# Reshaping a minibinder for a PRELI/MSF1 domain

On its target, a PRELI/MSF1 domain-containing protein, this 69-residue helical minibinder covered a largely hydrophobic surface. Helices and loops there presented two tryptophans and several leucines and isoleucines, along with a few charged side chains.

Target sequence: MKVFSNAVTYNYSWDEVSTANWRKYGPWNNKSEHVIAVDTLSRTVDPETGILRTERLITCKQSAPDWLKTLMGNSMDVSYVFEASYVDPARKTLTMVSQNLTWSNLVNVQEEVTYTPLGNHQTQFQQSARVTALCGGWQRIKNSIEDTLVTRFKENAVKGREGFERVLEMSRIVFAEEKARQRALL

Starting binder: MTPKEAAIIVLEVVAEEDPENREDAKEFVKDLKKVKTEKDLVKVVKKVARKMSPNKTKKIKLYAYLMTQ

None of these binders was made or assayed; both the structures and the binding effects are predictions. Each mutant was built on the best design so far, called the parent, and compared with it.

## Mutant 1: K58A and Q69L

Computed scoring placed K58A with Q69L below the parent. Binder K58 had only grazed target M72, and the terminal Q69 had brushed target T148 and R152. Such light contacts did not explain the drop, and the mutant yielded no reliable pose to inspect.

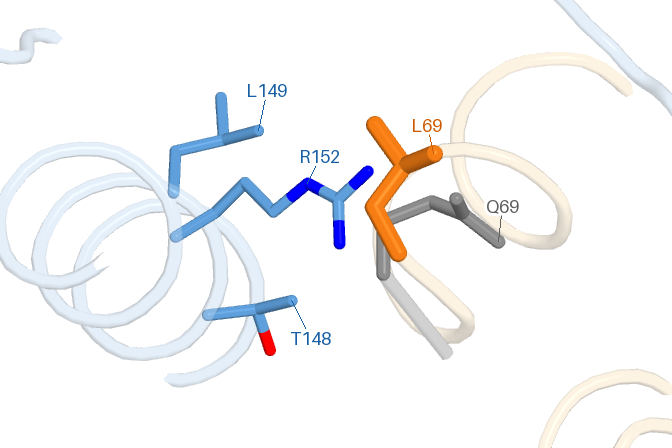
Q69L near target T148, L149 and R152, with the old side chain in gray, the new one in orange and target residues in blue. These views use one predicted model apiece and draw its polar contacts as dashes; the description keeps to bonds found in a majority of the models.

## Mutant 2: Y63G

The Y63G mutant's affinity was estimated to be lower than the parent's. Y63, in binder helix 4, had touched target L106, C135, W138, I141 and I145 and hydrogen-bonded to the backbone of L134. Glycine has no side chain, so it probably left that hydrophobic patch uncovered.

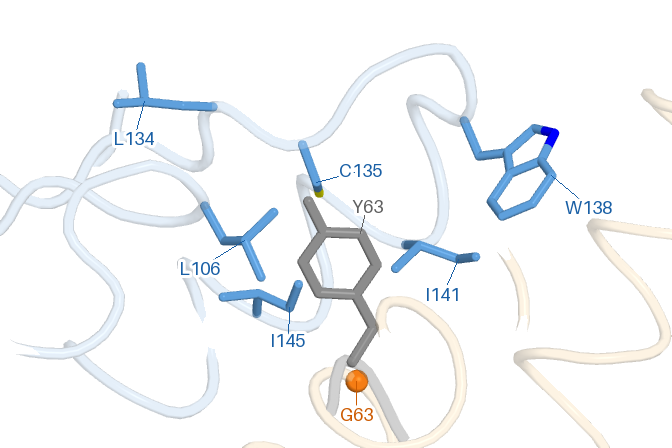
Y63G among target L106, L134, C135, W138, I141 and I145.

## Mutant 3: E38V

With E38V, predicted binding went down. E38, in binder helix 3, had rested against target W67. Valine is more hydrophobic but also shorter and less suited to helices, so it may have failed to reach the ring.

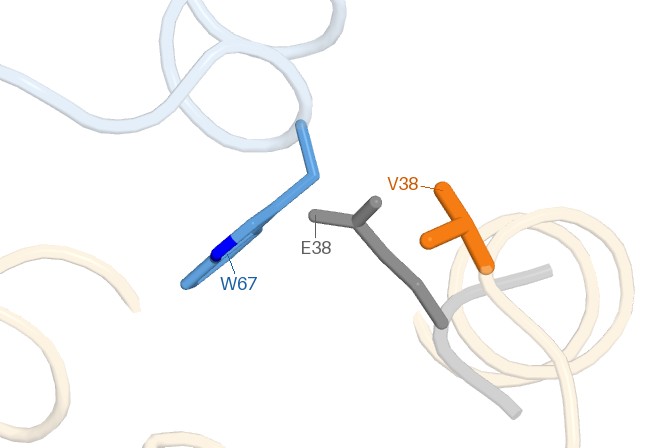
E38V beside target W67.

## Mutant 4: V14R and E38D

Modelling ranked V14R with E38D below the parent. V14, in binder helix 1, had met target W138, while binder E38 had met target W67. A bulky charge at one tryptophan or a shortened side chain at the other could have been responsible, but the pairing hid which.

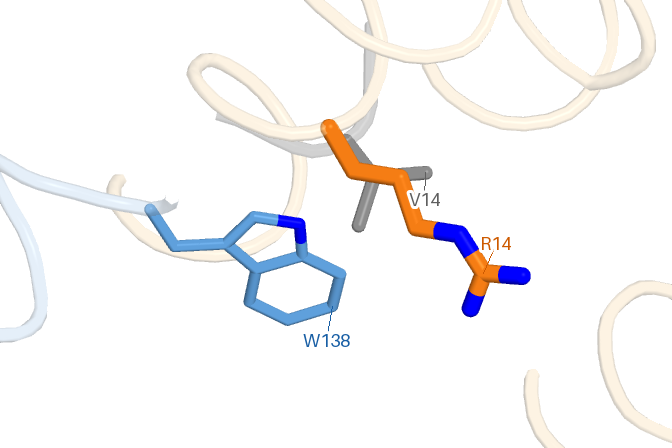
V14R laid onto the parent's pose, beside target W138.

## Mutant 5: V13F and Q69N

Estimated affinity for V13F with Q69N fell short of the parent's. Binder V13 had nestled among target W138, R140 and I141, where a phenyl ring may have been too large. Shortening binder Q69 could also have mattered.

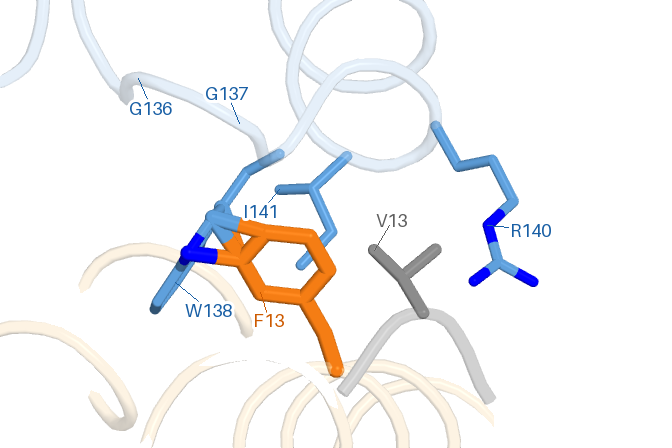
V13F near target W138, R140 and I141.

## Mutant 6: E16R

Making E16R lowered predicted binding. E16, in binder helix 1, had formed a salt bridge with target R140. Arginine reversed the charge, probably turning attraction into repulsion.

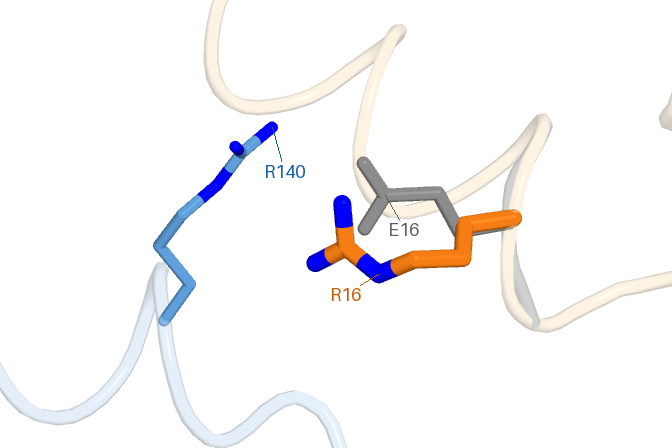
E16R laid onto the parent's pose, beside target R140.

## Mutant 7: M67K

The calculations put M67K behind the parent. M67, late in binder helix 4, had leaned on target I145. Lysine has a similar reach, but its charged tip was likely a poor neighbour for isoleucine.

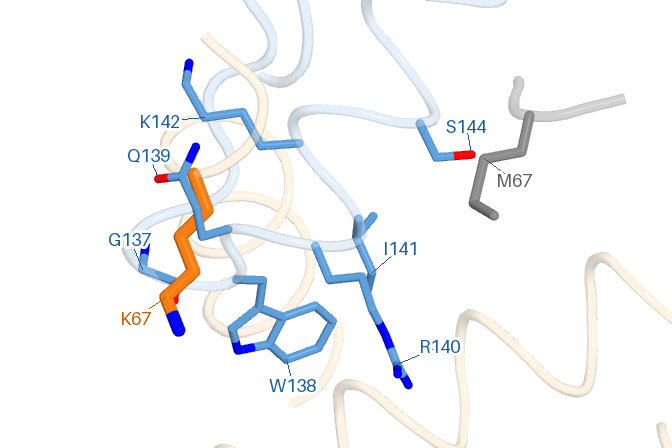
M67K laid onto the parent's pose, near target R140, I141 and S144.

## Mutant 8: L66V

The L66V mutant was expected to bind more weakly than the parent. Binder L66 had also contacted target I145. Valine kept the hydrophobic character, which suggested that leucine's extra length or greater preference for helices mattered.

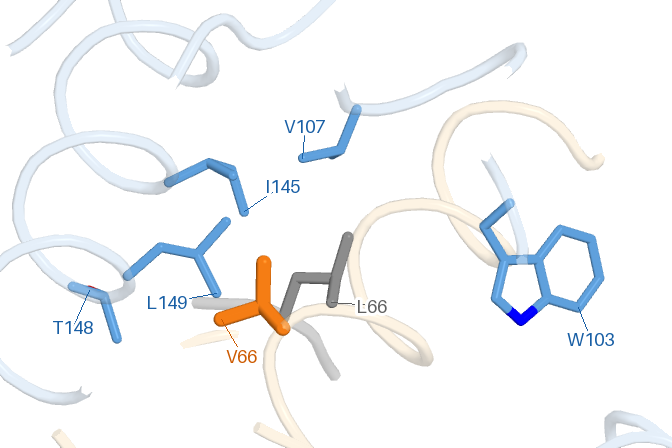
L66V among target W103, V107, I145, T148 and L149.

## Mutant 9: T68D

With T68D, modelled binding declined. T68, at the end of binder helix 4, had made no lasting contact with the target, so the contacts left this result unexplained.

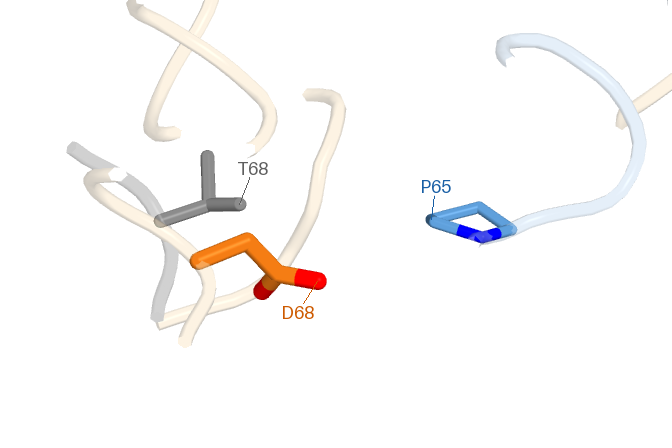
T68D near target P65.

## Mutant 10: Y65L

Computed scoring set Y65L below the parent. Y65, in binder helix 4, had spread across target A64, P65, L68 and M76, a span that leucine probably could not cover. Like all the preceding mutants, this one could not be placed reliably on the target, so the explanations rested on the starting design's contacts.

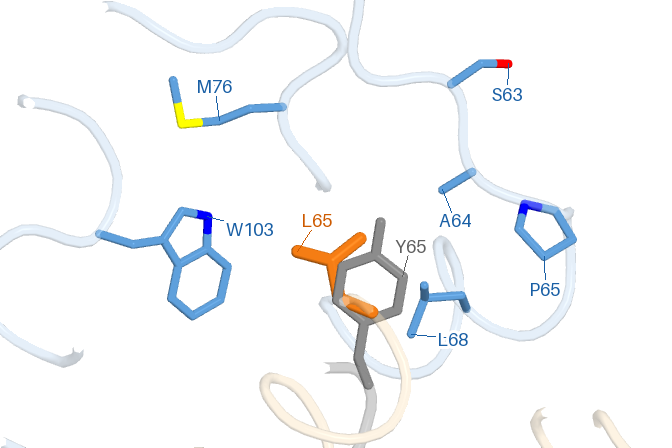
Y65L near target A64, P65, L68 and M76.

## Mutant 11: K59I

The K59I mutant's affinity was estimated to be far higher than the parent's. In binder helix 4, K59 had lain against target W138; isoleucine kept that contact and added target C135. A branched, uncharged side chain plausibly suited this hydrophobic loop because it could be buried without stripping water from a charge.

Elsewhere, binder D18 gained a hydrogen bond to target W138, binder K58 reached target L106, and binder A64 met target W67. Binder V13 lost target W138, and binder Y63 lost its contacts with target L134 and C135. K59I was carried forward.

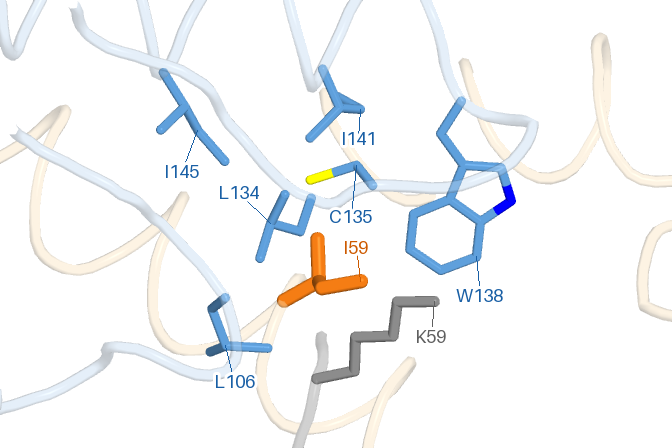
K59I near target L106, C135 and W138.

## Mutant 12: K61Y and A64I

Adding K61Y and A64I raised predicted binding. Both positions in binder helix 4 kept their partners: target L71 and M72 for position 61, and target W67 for position 64. The ring and the larger aliphatic group probably buried more hydrophobic surface, though neither edit was tried alone.

Binder Y65 also gained contacts with target A64 and W103, while binder V42 and V45 drew back from target L71 and binder Y63 from target I141. Both edits joined the parent.

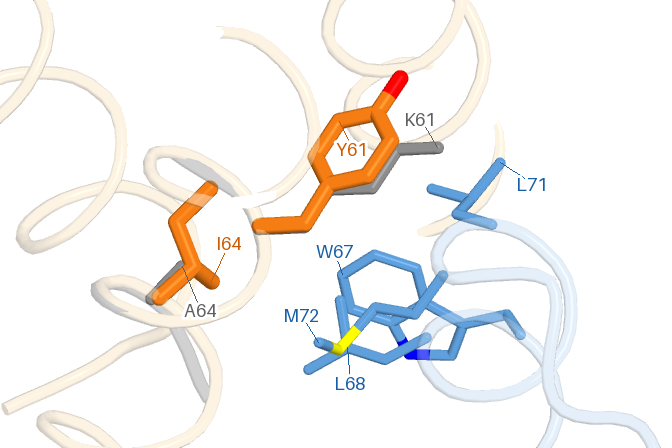
K61Y and A64I beside target W67, L68, L71 and M72.

## Mutant 13: D18W

Modelling placed D18W far below the parent. D18, in a binder loop, had both touched and hydrogen-bonded to target W138. Tryptophan lay against target G137 and W138 but lacked that bond. Binder E17 also lost its hydrogen bond to the backbone of target Q139, and binder Y65 left target W103. Extra bulk apparently could not replace well-placed polar contacts, and D18 stayed.

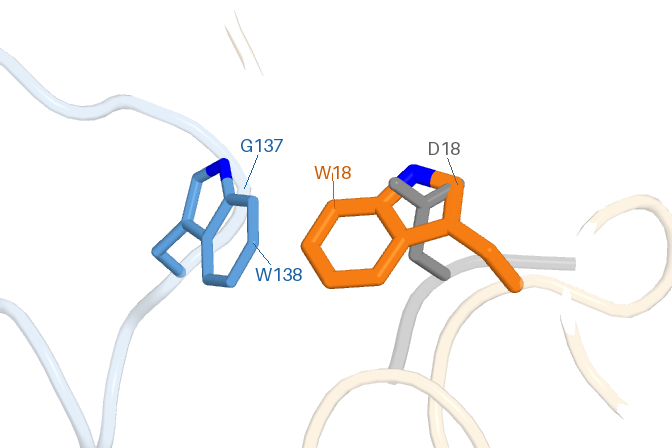
D18W beside target G137 and W138.

## Mutant 14: V45L

Estimated affinity for V45L exceeded the parent's. V45, in binder helix 3, had only skimmed target L71, whereas leucine pressed against both target W67 and L71. Its extra reach probably filled a gap.

Binder M52 gained target W138, and binder Y65 traded target A64 and W103 for W67. Binder E38 came close to the similarly charged target D66, a possible cost. V45L was kept.

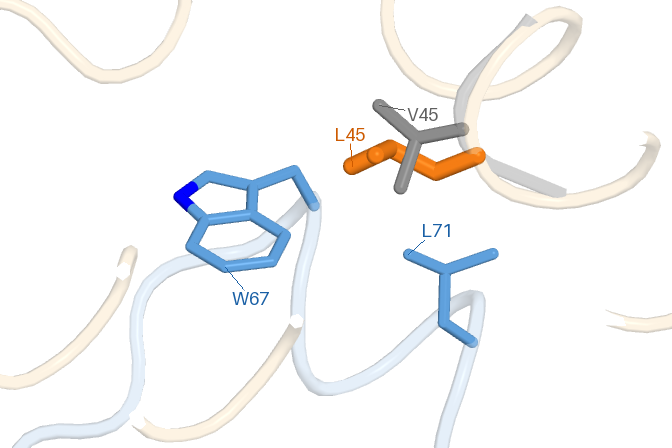
V45L beside target W67 and L71.

## Mutant 15: N55S and K56L

With N55S and K56L in binder helix 4, predicted binding fell. N55 had lightly touched target N105 and L106, and serine brushed only L106. Leucine retained lysine's contact with target W138, but binder V14, M52 and I60 all lost theirs. That loosening probably outweighed new contacts from binder Y63 to target I141 and binder Y65 to target Q62. Neither edit was kept.

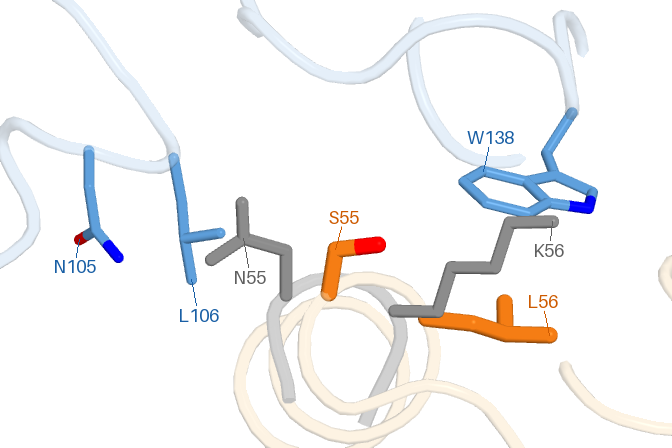
N55S and K56L near target N105, L106 and W138.

## Mutant 16: E16Y

Computed scoring put E16Y about level with the parent, which stayed unchanged. Tyrosine replaced the salt bridge to target R140 with packing against the same residue, while binder Y63 lost target I145. Aromatic rings can pair favorably with arginine, which may explain why this edit was tolerated where E16R, in an earlier parent, was not.

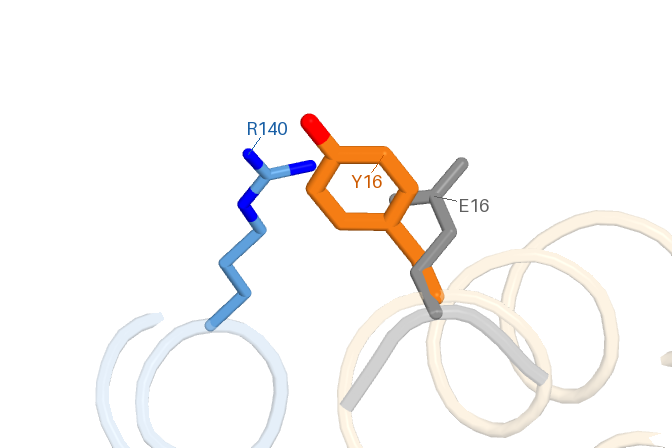
E16Y beside target R140.

## What this target wants

The best design combined K59I, K61Y, A64I and V45L, and its predicted binding was far better than the start's.

Final binder: MTPKEAAIIVLEVVAEEDPENREDAKEFVKDLKKVKTEKDLVKVLKKVARKMSPNKTKIIYLYIYLMTQ

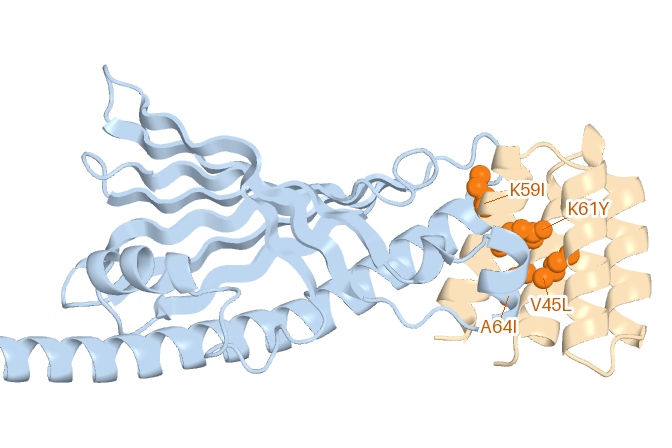
The final complex, with the target in pale blue, the binder in pale orange and side chains that differ from the start as orange spheres.

The predictions favored hydrophobic cover around both target tryptophans. At target W138 and C135, that meant isoleucine at binder position 59, the largest gain. At target W67, L71 and M72, it meant binder L45 and the Y61 and I64 pair. Helix 4 carried much of the remaining interface, with tyrosines preferred at 63 and 65, leucine at 66 and methionine at 67.

Polar contacts also appeared to count. The models favored binder D18 as a hydrogen-bond partner for target W138, accepted glutamate or tyrosine at binder position 16 opposite target R140, and preferred glutamate to valine at binder position 38. In the binder, they argued against positive charge at 16 or 67, aspartate at 68, smaller side chains at 63, 65 or 66, tryptophan at 18, and edits that loosened the cluster around target W138.